Client: The target is Endonuclease VII protein: MSQLNRKQYKKEWQLKHRYGITYAQYLELIAKSNSRCNICDKVLVPQSRNTQETVCIDHCHETGAIRGILCNRCNIAIGILGDNHERLKRALAYLEKPYEIIN

The starting nanobody, numbered sequentially rather than by an antibody scheme, is: DVQLQESGGGSVQAGGSLTLSCTASGLTFGYINIGWYRQAPGKERELIATISRSGTAYYKDSVQGRFIITRDNTGDNTKSTVTLQMNRLKPEDTAVYYCNTVDFFTGRDTWGQGTRVTVSS

Predicted complex (target, then binder):
Amino acid sequence: MSQLNRKQYKKEWQLKHRYGITYAQYLELIAKSNSRCNICDKVLVPQSRNTQETVCIDHCHETGAIRGILCNRCNIAIGILGDNHERLKRALAYLEKPYEIIN
Amino acid sequence: DVQLQESGGGSVQAGGSLTLSCTASGLTFGYINIGWYRQAPGKERELIATISRSGTAYYKDSVQGRFIITRDNTGDNTKSTVTLQMNRLKPEDTAVYYCNTVDFFTGRDTWGQGTRVTVSS
Repeated sequence: MSQLNRKQYKKEWQLKHRYGITYAQYLELIAKSNSRCNICDKVLVPQSRNTQETVCIDHCHETGAIRGILCNRCNIAIGILGDNHERLKRALAYLEKPYEIIN
Repeated sequence: DVQLQESGGGSVQAGGSLTLSCTASGLTFGYINIGWYRQAPGKERELIATISRSGTAYYKDSVQGRFIITRDNTGDNTKSTVTLQMNRLKPEDTAVYYCNTVDFFTGRDTWGQGTRVTVSS
């Protein structure tokens, strides 16, 4: 109980100052995805110190709008592709090209 | 330990309705959300609706307006019944339906065994 209250208080401050949202709004993001990454469905643990399980709040860097929650790997992957809709479309198109497997 | 059990699956004609139930027991404080998933033959399991302990619901676009999720908790919050009312059913709603919950603090992931829904044209 006291440990939860301290972690919640720190999180509320961080959420307000970094994202402009309340703790209730944060819980709504988590509820919407059933505690899973919005891309890969990996279970996320908000209180974990393990970076493989932590919640990353994803937002559009152009508008500031919150898009959802991601695991660390998906968050990094989007960033590496430049958080760019057109580049992601091209990557998908590349993967959908027919090809010949030679064994 | 948390246990989930689905019921209410069956066969129905397109346009019909079914009500699924998920009974949850052994819930501790960290099990805030319960979600309904479905898995159609040859497809990945997909989240279609979630509901919080307070009753706030979220839906996937494909079921929005047709499905209604509700939740009834015991006074000590160790048990819940989550209901999925499925209306205006379509053949593409044919799947095995599962409920799921995750412990907010530990990440412990609990699934029911599933209930089959078949919608015939």

Consultant: All structures and binding changes discussed here are computed predictions, not laboratory observations.

Client: The first step changes binder isoleucine 34 to glutamine and glycine 35 to lysine. What happens?

Consultant: The calculation strongly disfavors it, so the starting design remains the baseline. Both original CDR1 residues only graze target Asn34, and the variant cannot be placed reliably. A long lysine may not fit where glycine sits, but the two effects cannot be separated.

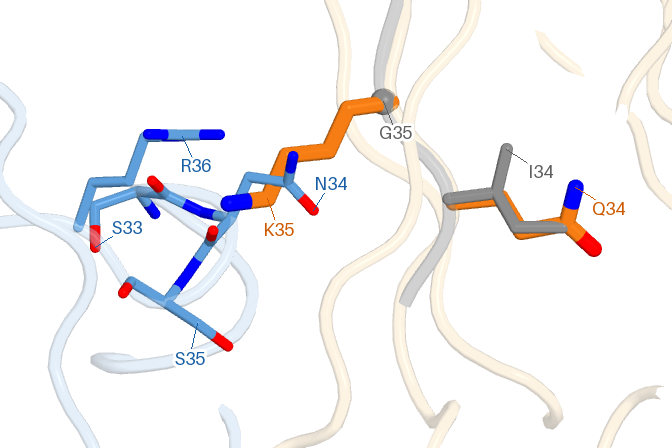
Isoleucine 34 to glutamine and glycine 35 to lysine are overlaid on the baseline pose, with old side chains gray, new ones orange, and target Ser33, Asn34, Ser35 and Arg36 blue. Each close-up shows one of several predicted models, with close polar atoms joined by dashes; only those that persist from model to model count as bonds in the text.

Client: What about glycine 35 to lysine with aspartate 109 to alanine?

Consultant: That is far inferior by the score. In the baseline, CDR3 Asp109 forms a salt bridge with target Arg36 and rests against target Val43. Alanine cannot supply that charge, though Lys35 may also be responsible. The variant's binding position is uncertain.

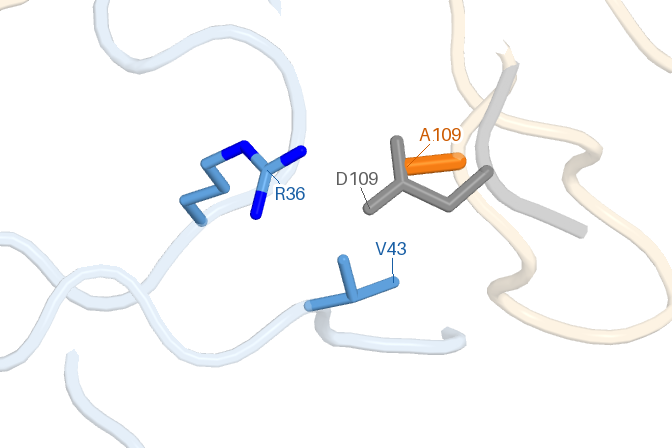
Aspartate 109 to alanine is overlaid on the baseline pose beside target Arg36 and Val43.

Client: And glycine 35 to serine with tyrosine 58 to aspartate?

Consultant: The modelled interface deteriorates sharply, leaving no dependable arrangement. Tyr58 in CDR2 lies against Glu28, Ala31 and Lys32 of a target helix. Aspartate removes the broad ring and would bring negative charge near that glutamate, a plausible penalty whatever the serine contributes.

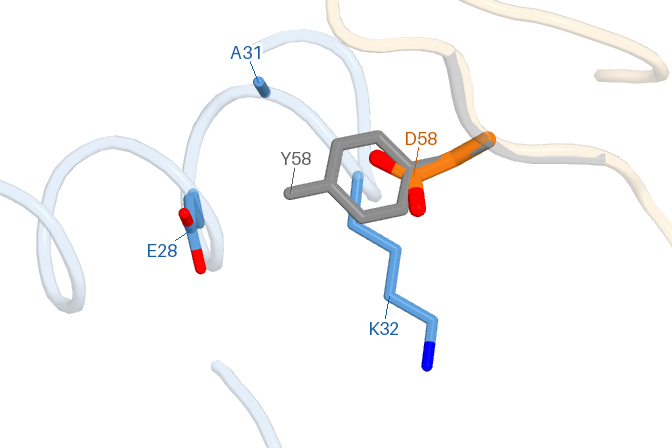
Tyrosine 58 to aspartate is overlaid on the baseline pose near target Glu28, Ala31 and Lys32.

Client: How do tyrosine 58 to arginine and phenylalanine 104 to methionine fare?

Consultant: They are expected to reduce affinity greatly. Besides the tyrosine ring, the binder gives up a CDR3 ring that contacts target Leu27, Ile30, Pro46 and Gln47. Flexible replacements may fit these surfaces less well, but their contacts cannot be assigned.

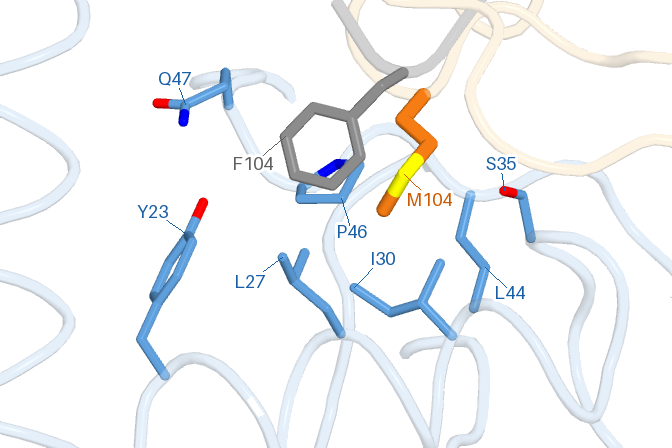
Phenylalanine 104 to methionine is overlaid on the baseline pose among target Leu27, Ile30, Pro46 and Gln47.

Client: Next is asparagine 33 to lysine with tyrosine 58 to glutamine.

Consultant: This step is heavily disfavored by the calculation. Both original residues lean on target Ala31, whose small nonpolar side chain may be a poor partner for lysine and glutamine. Without a trustworthy model of the variant complex, that remains an inference.

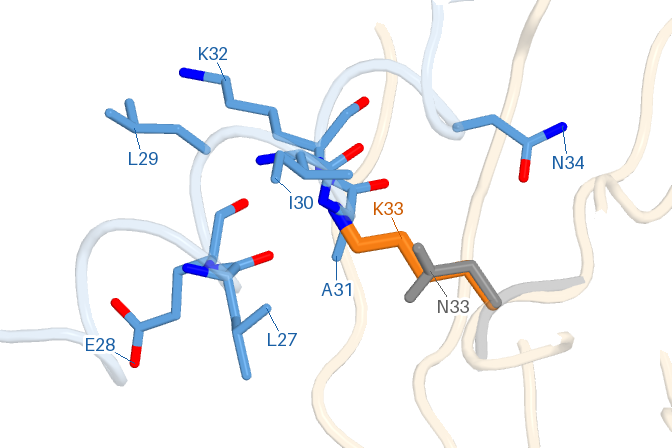
Asparagine 33 to lysine is overlaid on the baseline pose by target Glu28, Ala31 and Lys32.

Client: What of phenylalanine 104 to histidine and threonine 106 to tyrosine?

Consultant: The pair is inferior by the score. Histidine puts a more polar ring beside a largely nonpolar patch, while tyrosine adds bulk where binder Thr106 just brushes target Val45. Either could matter, and the new geometry is unresolved.

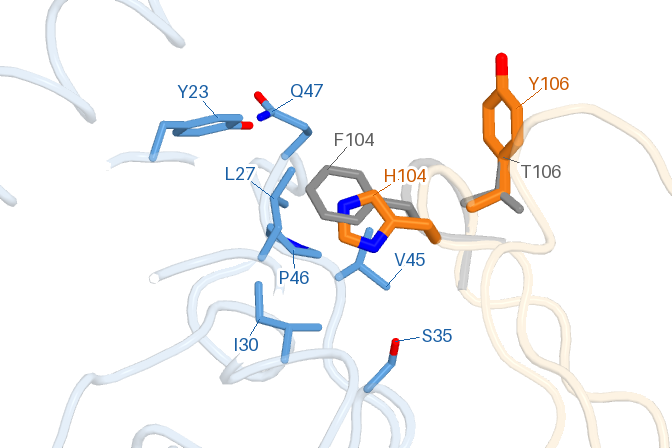
Phenylalanine 104 to histidine and threonine 106 to tyrosine appear with target Leu27, Ile30, Val45 and Pro46.

Client: And isoleucine 34 to threonine with phenylalanine 104 to leucine?

Consultant: The modelled interface improves, and this becomes the baseline. Binder Thr34 still only grazes target Asn34. Leucine trades the ring's packing for light contact with target Ser35, Val45 and Pro46, and binder Val102 loses its contact with target Val43.

However, hydrogen bonds appear from binder Asn33 to target Ser35, binder Thr50 to the backbone of target Lys32, and binder Ser52 to target Glu28. The nanobody may be settling into a better polar fit, though neither substitution can take sole credit.

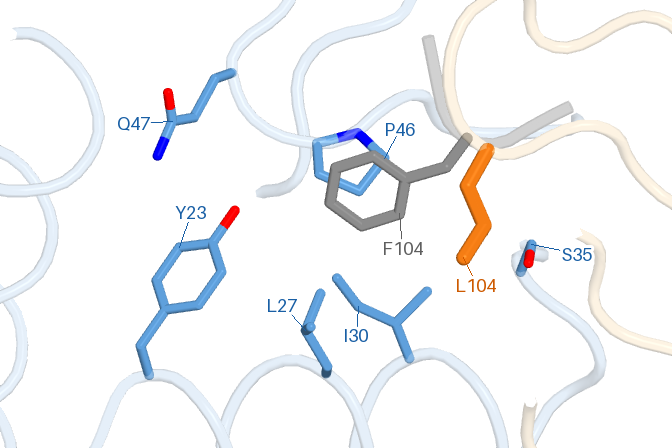
Phenylalanine 104 to leucine is shown with target Leu27, Ile30, Ser35 and Pro46.

Client: From there, what do phenylalanine 29 to serine and phenylalanine 105 to tryptophan do?

Consultant: They are expected to enhance affinity, and both carry forward. Binder position 29 has no stable target contact before or after. Binder Phe105 only skims target Val45, whereas tryptophan rests against target Gln47. Its larger ring may help, but the serine could contribute indirectly.

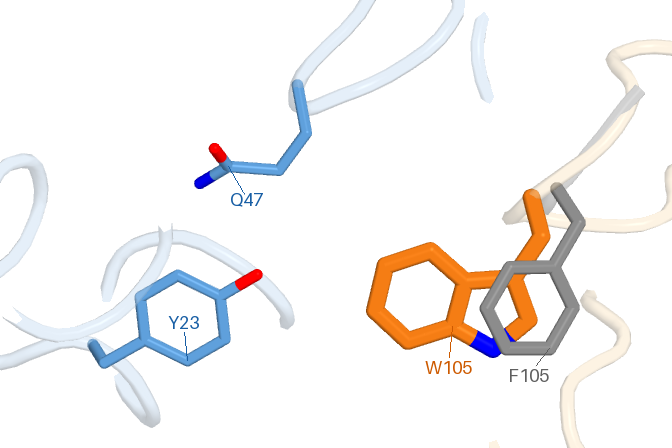
Phenylalanine 105 to tryptophan is shown near target Tyr23 and Gln47.

Client: How about valine 102 to isoleucine alone?

Consultant: The calculation disfavors it, so valine stays. Binder Val102 contacts target Ser35, and isoleucine also reaches target Asn34 and Val43. Binder Tyr58 and Trp105 gain packing against target Glu28 and Leu4, respectively. These added contacts do not explain the decline, though the extra bulk might strain the fit.

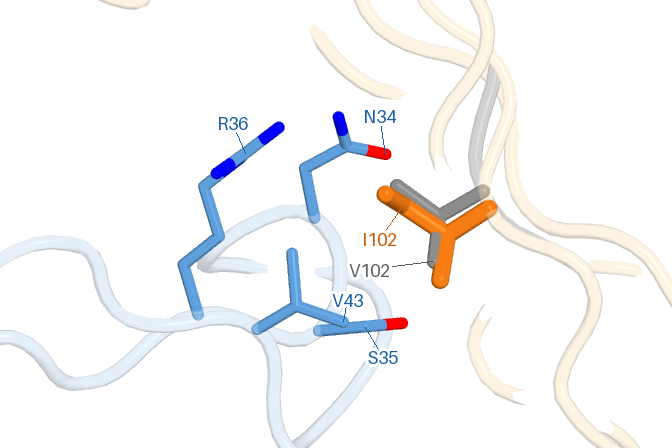
Valine 102 to isoleucine appears beside target Asn34, Ser35, Arg36 and Val43.

Client: What follows from serine 52 to arginine and leucine 104 to phenylalanine?

Consultant: The modelled interface deteriorates severely, with no reliable placement. The step removes the small hydroxyl group bonded to target Glu28 and replaces the leucine now resting on target Pro46. Arginine could pair with glutamate in principle, but may be too long here. The restored ring may also disturb the fit.

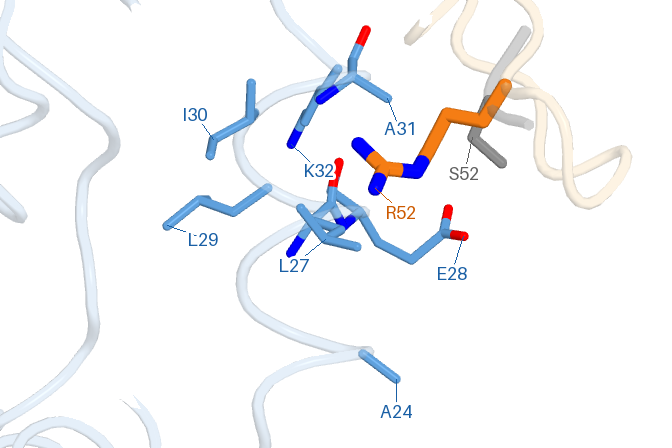
Serine 52 to arginine is overlaid on the baseline pose near target Leu27, Glu28 and Ala31.

Client: And asparagine 100 to arginine with glycine 107 to arginine?

Consultant: By the score, that is far inferior. Binder Asn100 hydrogen-bonds to target Asn34 and Arg36, while binder Gly107 lightly touches target Val43 and Val45. The arginines may crowd these loops and repel target Arg36, although their actual contacts are uncertain.

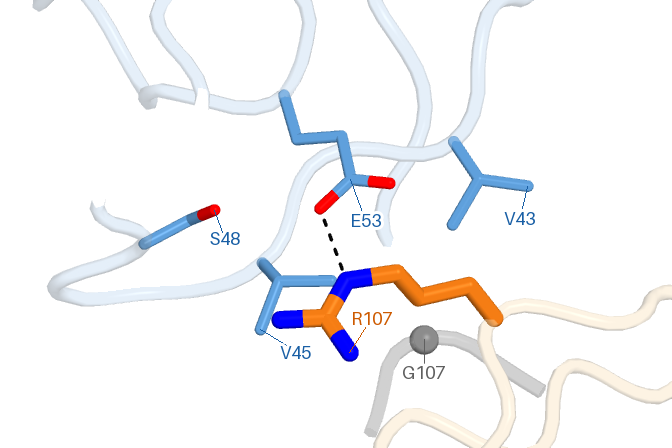
Glycine 107 to arginine is shown with target Val43, Val45, Ser48 and Glu53.

Client: What does arginine 53 to valine do?

Consultant: It is favored by the calculation and joins the baseline. Neither side chain at this CDR2 position keeps contact with the target. Elsewhere, binder Tyr58 gains packing against target Ala31, and binder Thr50 loses its bond to the backbone of target Lys32. The benefit is presumably indirect, perhaps through the loop's shape.

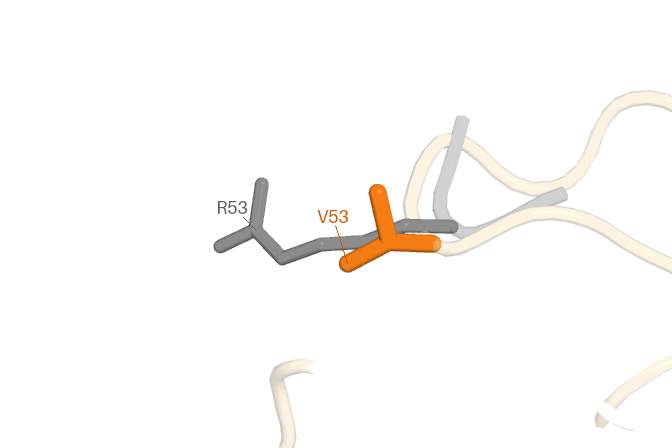
Arginine 53 to valine is shown, with no target residue near enough to draw.

Client: Next come serine 54 to alanine and tyrosine 58 to glycine.

Consultant: Together they are expected to reduce affinity substantially. Both original residues hydrogen-bond to target Glu28, and the tyrosine also covers that residue and target Ala31 and Lys32. Alanine scarcely reaches the glutamate, and glycine keeps no lasting contact. New hydrogen bonds, from binder Thr56 to target Glu28 and from the binder's Gly35 backbone to target Asn34, apparently cannot compensate.

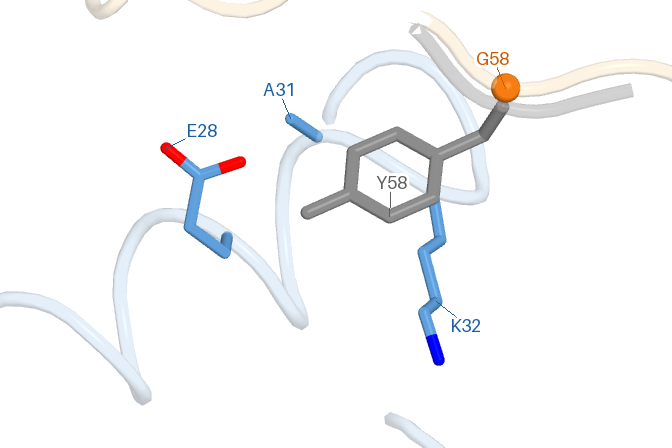
Tyrosine 58 to glycine appears opposite target Glu28, Ala31 and Lys32.

Client: What about serine 54 to arginine with aspartate 109 to alanine?

Consultant: The modelled interface deteriorates. Binder Arg54 rests against target Ala24 in place of serine's bond to target Glu28. Binder Ala109 has only faint contact with target Arg36 and Val43, and the salt bridge is gone. These losses probably outweigh a new bond from binder Thr56 to target Glu28.

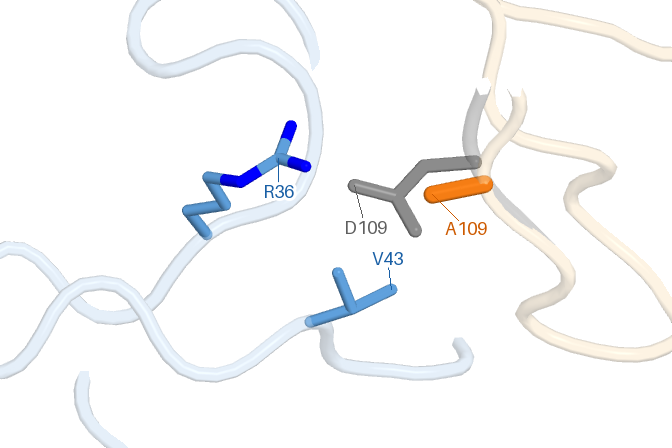
Aspartate 109 to alanine is shown beside target Arg36 and Val43.

Client: And glycine 35 to asparagine with tyrosine 58 to phenylalanine?

Consultant: The calculation disfavors this strongly and yields no convincing complex. Phenylalanine retains the ring but lacks the hydroxyl that bonds to target Glu28, while asparagine adds bulk near target Asn34. Because they change together, the hydroxyl's own worth remains unknown.

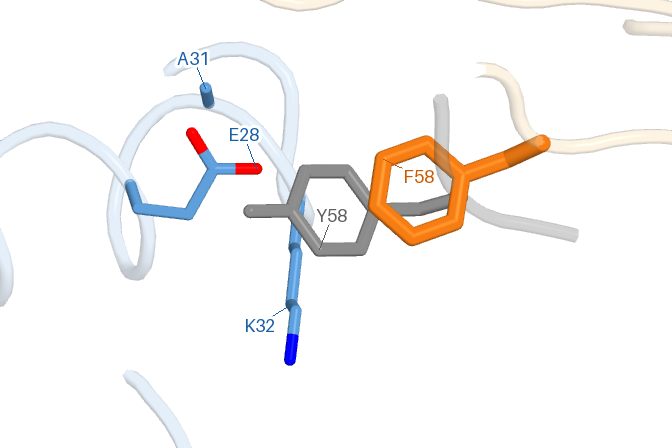
Tyrosine 58 to phenylalanine is shown with target Glu28, Ala31 and Lys32.

Client: How does glycine 35 to aspartate fare alone?

Consultant: It is far inferior by the score. Glycine only grazes target Asn34, yet this substitution alone leaves the binding position undefined. Variants carrying lysine, serine or asparagine here also fare very poorly, albeit alongside other substitutions. That suggests a need for space or for glycine's backbone flexibility, regardless of charge.

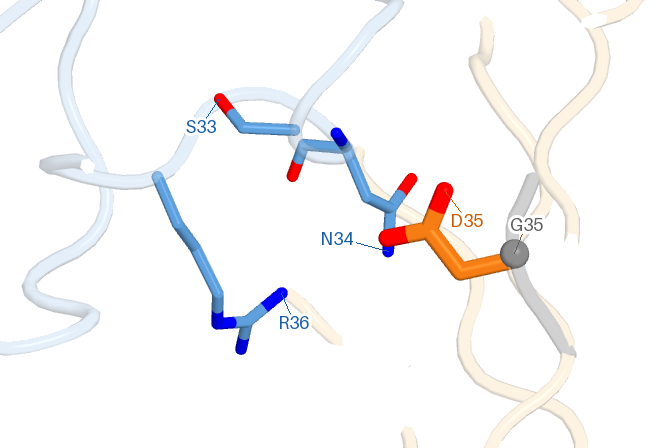
Glycine 35 to aspartate is overlaid on the baseline pose near target Ser33, Asn34 and Arg36.

Client: Which design is best overall?

Consultant: It combines phenylalanine 29 to serine, isoleucine 34 to threonine, arginine 53 to valine, phenylalanine 104 to leucine and phenylalanine 105 to tryptophan. It is far superior to the start by the score, and its interface is predicted with moderate confidence.

Its sequence is: DVQLQESGGGSVQAGGSLTLSCTASGLTSGYINTGWYRQAPGKERELIATISVSGTAYYKDSVQGRFIITRDNTGDNTKSTVTLQMNRLKPEDTAVYYCNTVDLWTGRDTWGQGTRVTVSS

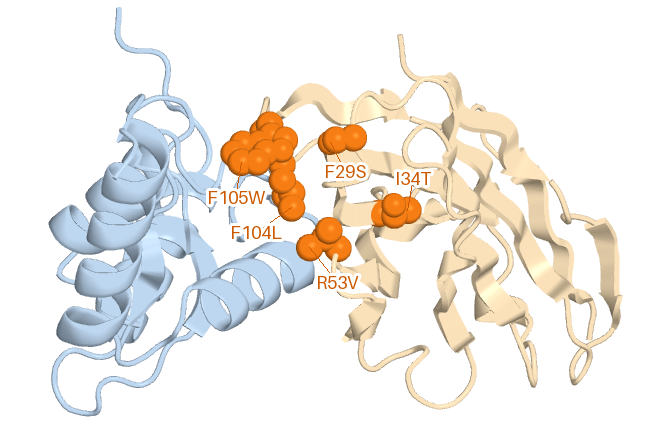
The whole final complex shows the target in pale blue and the binder in pale orange, with side chains that differ from the start as orange spheres.

Client: So what does this target want from a binder?

Consultant: The predictions favor polar partners for target Asn34 and Arg36. Binder Asn100 and framework Tyr37 hydrogen-bond to both, and binder Asp109 supplies a negative charge for the arginine. Nearby, they favor keeping binder Gly35, with binder Leu47 against target Ser33 and Asn34, and compact Val102 against target Ser35.

Along the helix, they favor hydroxyl groups at binder Ser52, Ser54 and Tyr58 around target Glu28, with the tyrosine ring covering target Ala31 and Lys32. Binder Asn33 and Thr50 add short polar links, and binder Tyr31 rests on target Leu27.

In CDR3, nonpolar Leu104 meets target Pro46. Both it and binder Trp105 are favored only as parts of paired substitutions, and the tryptophan's contact with target Gln47 is not a steady feature of the final model.

The predictions argue against adding a side chain at binder position 35, enlarging Val102, or combinations that replace Tyr58, remove Asp109's charge or put arginine at 52 or 100. More contacts need not improve the modelled fit, while a residue away from the target, such as binder Val53, can.